Q: The target is a VapC9 PIN-like domain-containing protein from Archaea.

Target sequence: MYVIVDTSSMLFAMESRKSAIDTVELKYPGKGILISKGVIKELSGIGSGKGKRAATARSCLEILKLKNVKVDSNTGNVDRWILSRAGESDIYCVITNDTELFNRLRFKNIAVFKLSRNGILK

Starting minibinder sequence: QKEEKERKAIKVLERRIKYILKLIKKFEKKEKSGEDAEDVEEDIEDEIEQFFIILFLILKSLQ

A model of the two together, with the target as the first chain:
């Protein structure tokens, strides 16, 4: 079983000085973590810029390199991929801090949670 | 496996330090030429903050 993590939750956690990956590993021990290459592409795009958000995105990429995360080859729009992929039987839940994506997943009766600043999944 | 995680973590930290040093050199060049270096100074501050965040996350992971 896999937990899907998106770009918004990774950035939000890092902005709160936390790791979204670590949070999921603690909450759901024994479950894999799944992202798409689209997440890496989004983070790389943000990280090539300047300022605090770019430095944060580069930190997210480095955490991904240190962790054993499964990467789907899809390079397309991350939200679209999540909406189609999360309905498959091997997906336990989705973690996103994007309110629009959260609401769309709930409408489809897909288990979805947001990451709080304290590192709690709600 | 623990040694491999530590080795990867050291490489991440080294990469961040090398980038910070590159920014410091850029800052020094701009000051010598009389150019405004405020943007580079802000980048340095942001990168130093991120370095310590990554360091703390790595240390927490190693217990």
């Amino acid at each position: 079983m896999y937990v899907i993590v998106d770009t918004s939750s990774m950035l939000f956690a890092m902005e709160s000085r936390k790791s979204a990956i670590d949070t999921v590993e603690l909450k759901y021990p024994g479950k894999g973590i799944l992202i798409s290459k689209g997440v890496i592409k989004e983070l790389s795009g943000i990280g090539s810029g300047k300022g605090k958000r770019a430095a944060t995105a580069r930190s997210c990429l480095e955490i991904l390199k240190l962790k054993n995360v499964k990467v789907d080859s899809n390079t397309g729009n991350v939200d679209r991929w999540i909406l189609s992929r999360a309905g498959e039987s091997d997906i336990y839940c989705v973690i996103t801090n994007d309110t629009e994506l959260f609401n769309r997943l709930r409408f489809k009766n897909i288990a979805v949670f947001k990451l709080s600043r304290n590192g709690i999944l709600k | 496996q623990k040694e491999e995680k530590e080795r990867k973590a050291i490489k991440v930290l080294e990469r961040r330090i090398k980038y910070i040093l590159k920014l410091i050199k850029k800052f020094e060049k701009k000051e010598k030429s009389g150019e405004d270096a405020e943007d580079v100074e802000e980048d340095i501050e942001d990168e130093i903050e991120q370095f310590f965040i990554i360091l703390f996350l790595i240390l927490k992971s190693l217990q």

A: All structures and binding outcomes here are predictions from modelled complexes, not measurements.

Q: Binder R16 hydrogen-bonds to target S59 and forms a salt bridge with E62, while binder I58 rests on target L66 and binder S61 grazes target K67. How would R16E/I58Y/S61E change predicted engagement?

A: It greatly weakens predicted engagement, leaving no reliable binding arrangement. Glutamate probably repels target E62 where arginine attracts it, though any of the replacements could contribute.

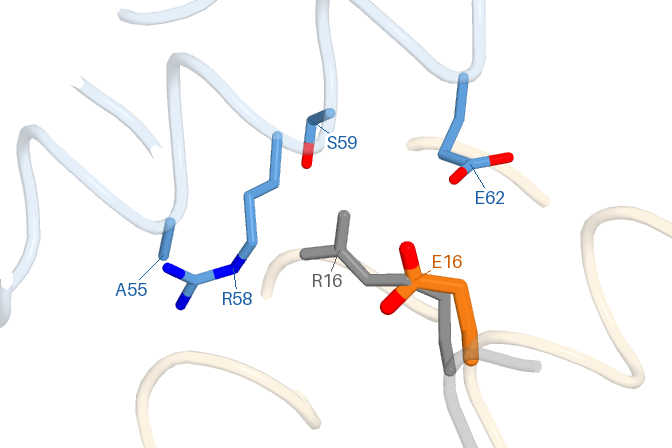
Binder R16E near target S59 and E62, with the old side chain gray, the new one orange and target residues blue. Each close-up shows one of several predicted models, with close polar atoms joined by dashes; the text goes by what most predictions agree on, which may be fewer bonds.

Q: Binder L57 lies against target M14 and K18. What does L57F do to modelled binding?

A: It weakens modelled binding, and the binder's placement becomes uncertain. The aromatic ring may be too bulky here. The starting sequence remains the best design so far.

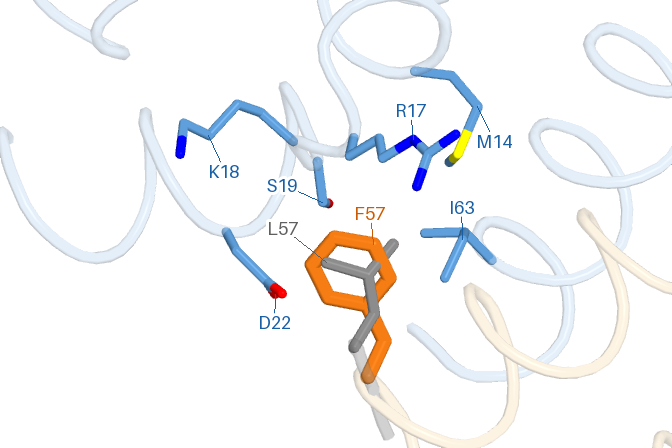
Binder L57F beside target M14, K18, D22 and I63.

Q: Binder Q50 touches target A55 and hydrogen-bonds to T56 and S59. Is the target expected to be bound less tightly after Q50H/L57V?

A: No, more tightly in the prediction, and both replacements carry forward. Binder H50 keeps the hydrogen bond to target S59 and nestles against M14, A55 and T56. Binder V57 meets target D22, I63 and K67. Histidine offers both a packing surface and a polar group, and valine may fit more easily than leucine, but their contributions cannot be separated.

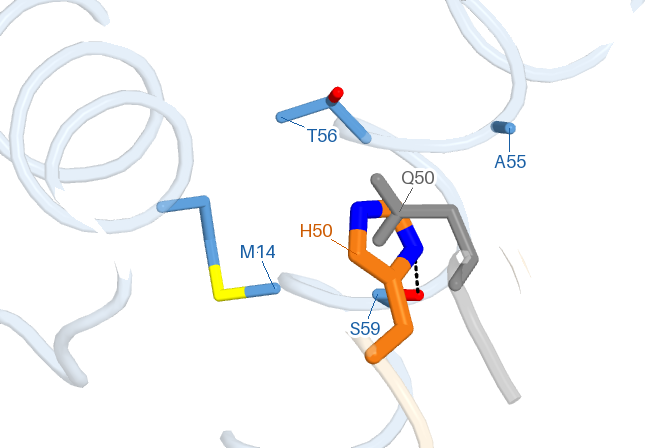
Binder Q50H among target M14, A55, T56 and S59.

Q: Binder H50 now fills that site, while binder K8 has no lasting target contact. Is the K8Q/H50T design predicted to hold on as well as the best design so far?

A: No, it is predicted to hold on far less well, with no dependable placement. Threonine may be too short to span the surface histidine covers, although its effect is not isolated.

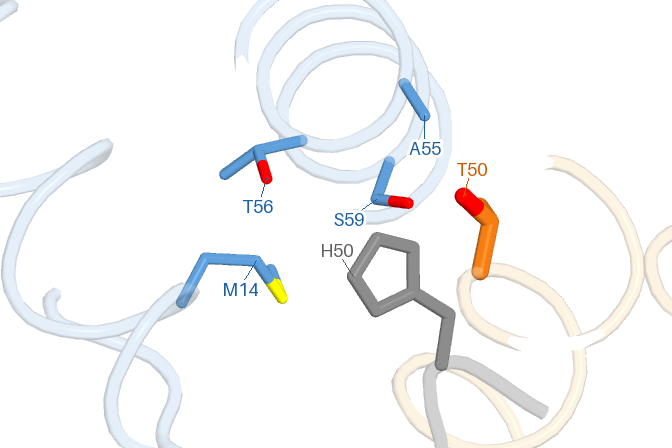
Binder H50T with target M14, A55, T56 and S59.

Q: Binder I54 sits against target I63, and binder K8 still lacks a partner. Does K8W/I54Y reduce predicted affinity?

A: Yes, predicted affinity drops sharply, and no clear complex emerges. Tyrosine may crowd the contact with target I63, or the large tryptophan may interfere.

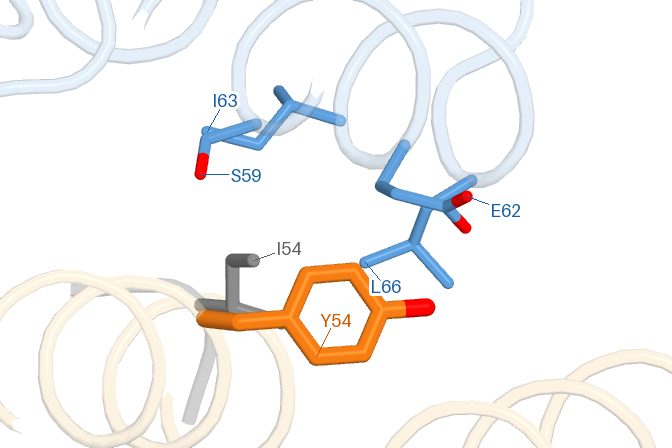
Binder I54Y near target S59, E62, I63 and L66.

Q: Binder I53 contacts target M14, R17 and K18. How would I53V change modelled engagement?

A: It strengthens modelled engagement, giving the best design so far. Valine keeps those partners with one less carbon, although binder I54 loses touch with target I63. A smaller side chain may sit more comfortably, but the contacts alone do not explain the gain.

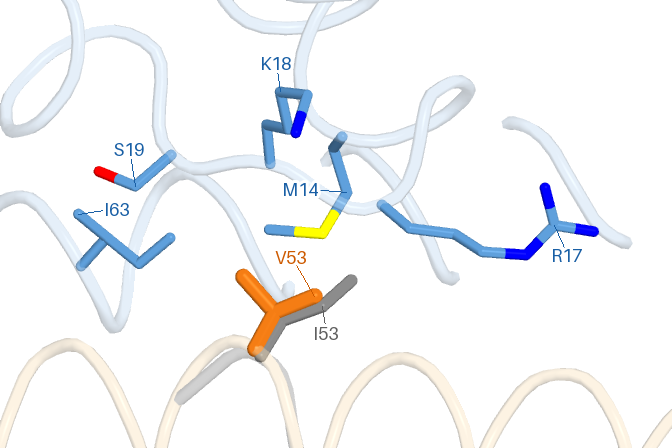
Binder I53V beside target M14, R17 and K18.

Q: Binder K60 only brushes target D22, and binder K8 remains unengaged. What does K8I/K60R do to predicted binding?

A: It strengthens predicted binding, and both replacements stay. Binder R60 forms salt bridges with target D22 and E25 and leans on L26, despite the nearby positive charge of target K67. Binder I8 just reaches target L66, and binder I54 regains target I63. Arginine's broad charged end plausibly suits the pair of acids, though isoleucine may also help.

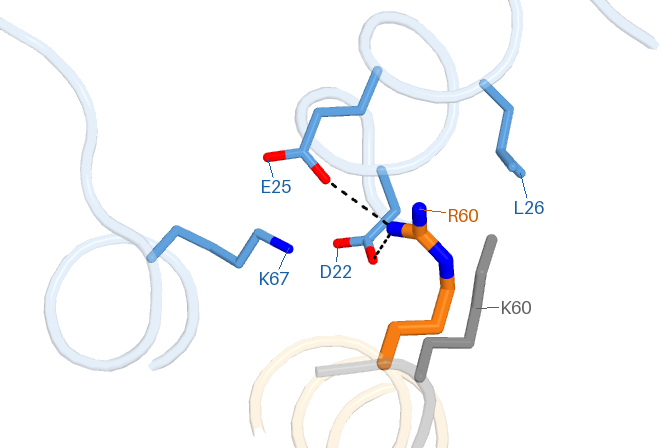
Binder K60R with target D22, E25, L26 and K67.

Q: Binder R60 holds those acids, and binder V53 lies against target M14, R17, K18 and S19. Will the modelled target be bound less tightly after V53L/R60W?

A: Yes, much less tightly in the prediction. Binder L53 keeps most of valine's partners, but W60 makes no stable target contact, and binder V57 loses target L66 and K67. Losing the salt bridges is a likely cause, perhaps compounded by leucine's size.

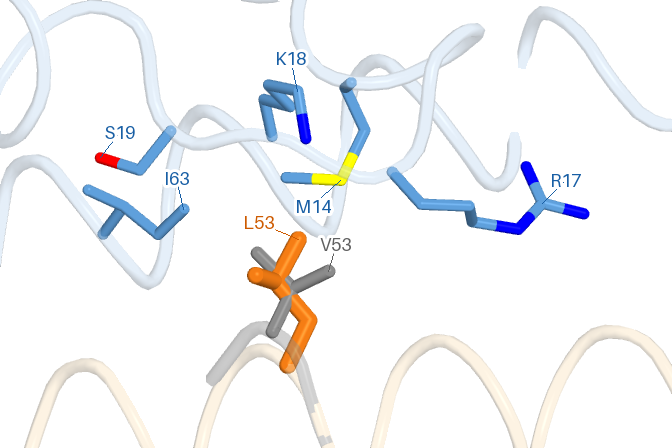
Binder V53L near target M14, R17, K18 and S19.

Q: Binder V53 occupies that same patch, and binder F56 skims target D22. Is the V53Y/F56R design expected to hold on as well as before?

A: No, its predicted hold is far weaker, and its position is unresolved. Tyrosine may overfill the space valine occupies, but this design alone cannot distinguish the replacements.

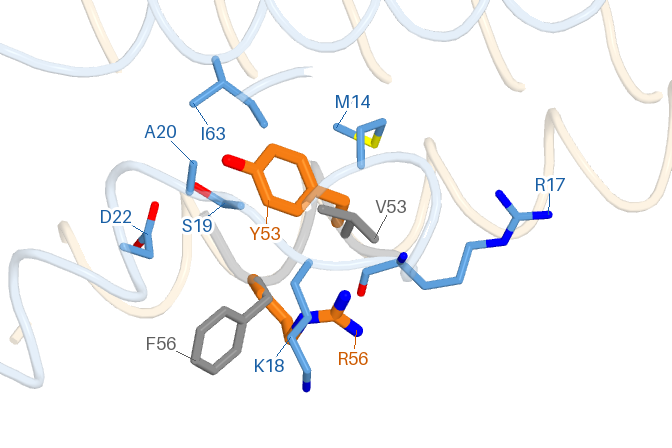
Binder V53Y/F56R laid onto the earlier design's pose, near target M14, R17, K18 and D22.

Q: Binder R16 bonds with target S59 and E62, binder V53 sits by target M14, and binder S61 grazes target K67. Does R16Y/V53Q/S61F reduce computed affinity?

A: Yes, it greatly reduces computed affinity, with no trustworthy arrangement to inspect. Removing arginine's salt bridge and putting a longer, polar side chain in valine's place are both plausible costs.

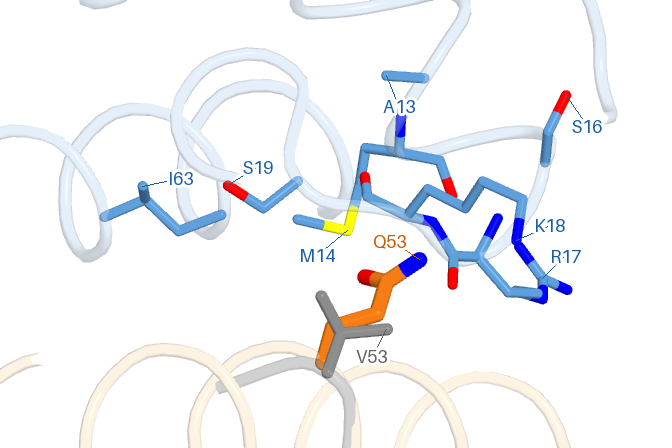
Binder V53Q laid onto the earlier design's pose, near target M14, R17, K18 and S19.

Q: Binder H50 touches target M14 and T56 and hydrogen-bonds to S59, next to the patch under binder V53. How would H50N/V53I change predicted engagement?

A: It weakens predicted engagement considerably. Binder N50 retains only target M14, binder I53 loses target K18 and S19, and binder R60 loses its bridge to target E25. Asparagine probably cannot match the ring's coverage, and isoleucine reverses an earlier gain.

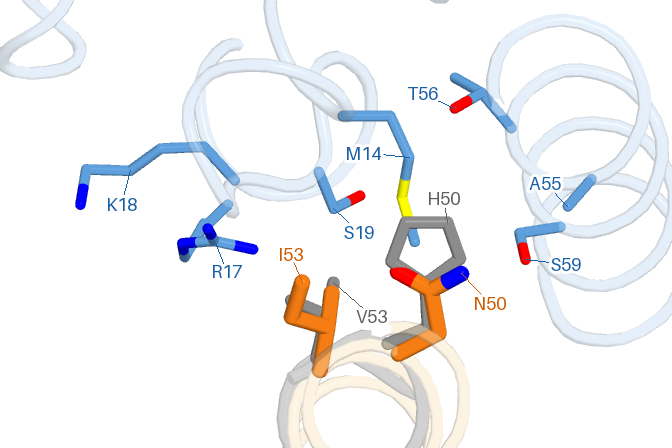
Binder H50N/V53I with target M14, R17, K18, T56 and S59.

Q: Binder Y19 has no persistent target contact, and binder S61 lightly touches target K67. What does Y19H/S61A do to modelled binding?

A: It strengthens modelled binding, making this the best design so far. Binder H19 has no steady partner either, and A61 only grazes target L66 and K67. Elsewhere, binder K5 gains contact with target L66 and a hydrogen bond to N68, while binder V12 meets target E62. The benefit may come indirectly, from a small shift in how the first helix sits.

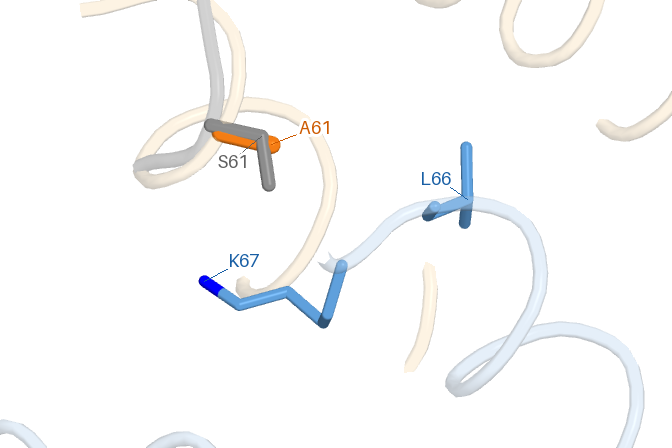
Binder S61A beside target L66 and K67.

Q: Binder F56 now rests on target D22. Is the target expected to be bound less tightly after F56R alone?

A: No, about equally tightly in the prediction, so phenylalanine stays. Binder R56 hydrogen-bonds to the backbone of target R17, perhaps an even trade for the lost packing. This points to tyrosine as the main problem in V53Y/F56R, though the surrounding sequence differs a little.

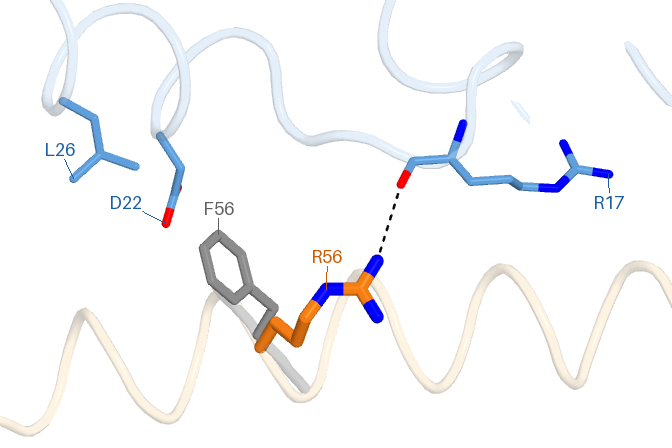
Binder F56R near target R17, D22 and L26.

Q: Binder A9 brushes target L66, binder H50 contacts target M14 and S59, and binder V57 contacts target I63, L66 and K67. Is the A9W/H50N/V57Q design predicted to hold on as well as before?

A: No, it is predicted to hold on far less well and has no convincing placement. Polar glutamine may suit the largely hydrophobic patch poorly, while losing histidine and adding a bulky tryptophan could also hurt.

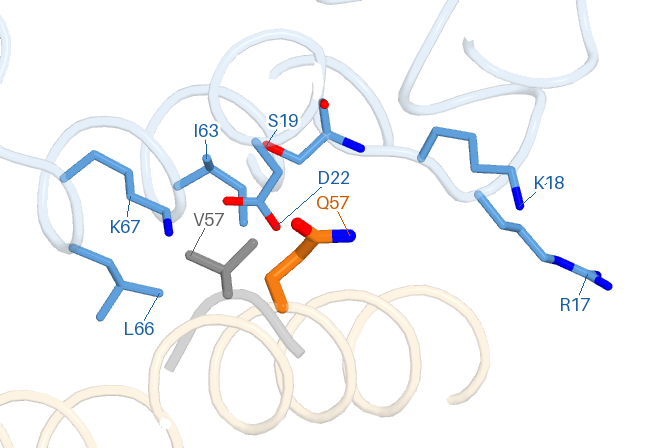
Binder V57Q with target D22, I63, L66 and K67.

Q: Binder V53 touches target M14, R17 and K18, while binder R60 bridges target D22 and E25. Does V53I/R60K reduce predicted affinity?

A: Yes, predicted affinity falls steeply, although both replacements are chemically conservative. Binder I53 loses target K18, binder K60 scarcely reaches target D22, and binder F56 loses that acid too. Lysine apparently cannot reproduce arginine's bridges despite having the same charge, and isoleucine probably adds to the cost.

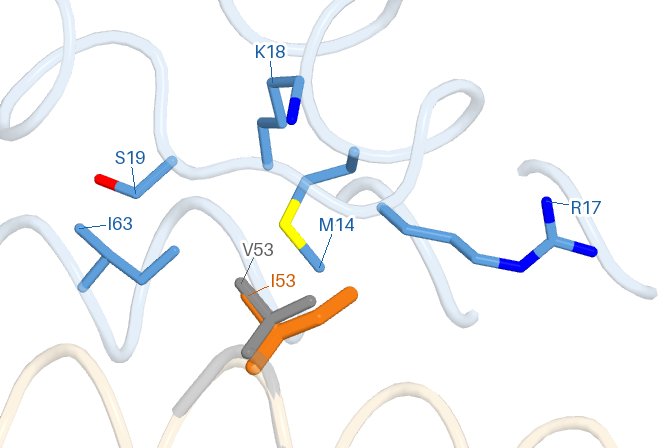
Binder V53I beside target M14, R17 and K18.

Q: Binder V12 lies against target E62, while binder E42 and F52 have no regular target partners. How would V12I/E42D/F52P change computed engagement?

A: It strengthens computed engagement, and all three carry forward. Binder I12 reaches target L66 as well as E62, while binder D42 and P52 remain unengaged. Binder I8 gains target K65, binder D46 gains target A55, and binder E49 forms a salt bridge with target K52. Isoleucine's extra reach may help, but it is not isolated. Proline usually disrupts helices, so its role here is unclear.

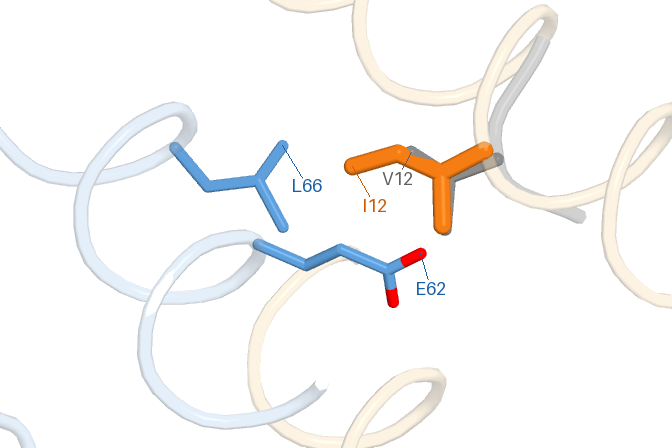
Binder V12I with target E62 and L66.

Q: With binder I12 on target E62 and L66, and binder E49 paired with target K52, what does I12H/E49N do to predicted binding?

A: It greatly weakens predicted binding. Binder H12 keeps the same partners, but N49 trades the salt bridge for a hydrogen bond to target R17. Binder I8 loses target K65 and L66, and binder K5 loses a hydrogen bond to the target's L66 backbone. The missing charge pair and a loosened first helix may both matter.

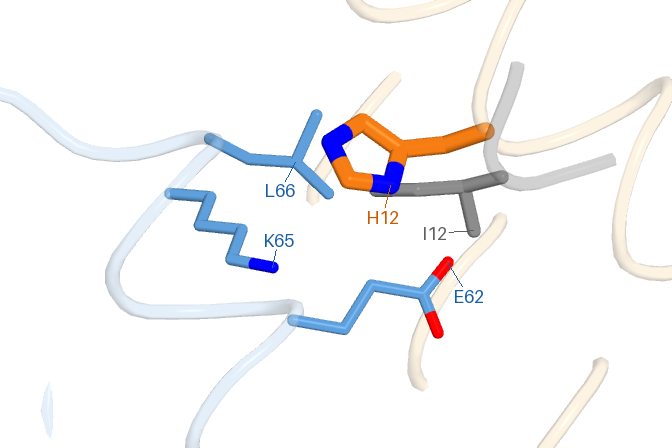
Binder I12H near target E62, K65 and L66.

Q: Neither binder E14 nor binder D43 consistently touches the target. Will the modelled target be bound less tightly after E14T/D43E?

A: No, predicted binding is about the same, and neither replacement is kept. Binder V57 picks up target D22, but the new side chains find no steady partners, which probably explains the lack of effect.

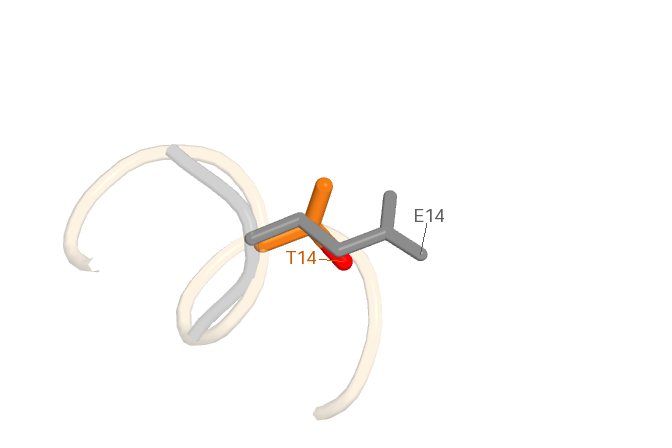
Binder E14T, with no target residue close enough to be drawn.

Q: Which design is best overall?

A: The one that adds V12I/E42D/F52P to the retained Q50H/L57V, I53V, K8I/K60R and Y19H/S61A. It is predicted to bind far better than the start, with a confidently modelled interface.

Final sequence: QKEEKERIAIKILERRIKHILKLIKKFEKKEKSGEDAEDVEDDIEDEIEHFPVILFVILRALQ

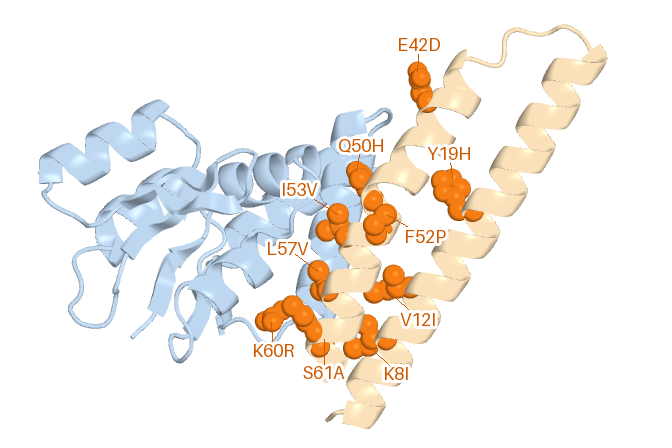
The final complex, with the target pale blue, the binder pale orange and side chains that differ from the start as orange spheres.

Q: What does this target want from a binder?

A: Along the binder's second helix, the predictions favor histidine at 50, packing by target M14 and hydrogen-bonding to S59. They also favor compact aliphatic side chains: binder V53 against target M14, R17, K18 and S19, and binder I54, V57 and I58 over the target's I63 and L66 patch. Charge pairs flank this core, with binder R60 meeting target D22 and E25, and binder D46 and E49 meeting target K52.

On the first helix, they favor hydrophobic I8 and I12 against target L66, binder R15 and R16 paired with target E62, and binder K5 reaching the target's L66 backbone.

They disfavor phenylalanine at binder position 57 and even isoleucine in place of valine at 53. With less certainty, because the replacements come in groups, they also argue against aromatic bulk at 53 or 54, glutamine at 53 or 57, short polar side chains at 50, and giving up the salt bridges at 16, 49 or 60.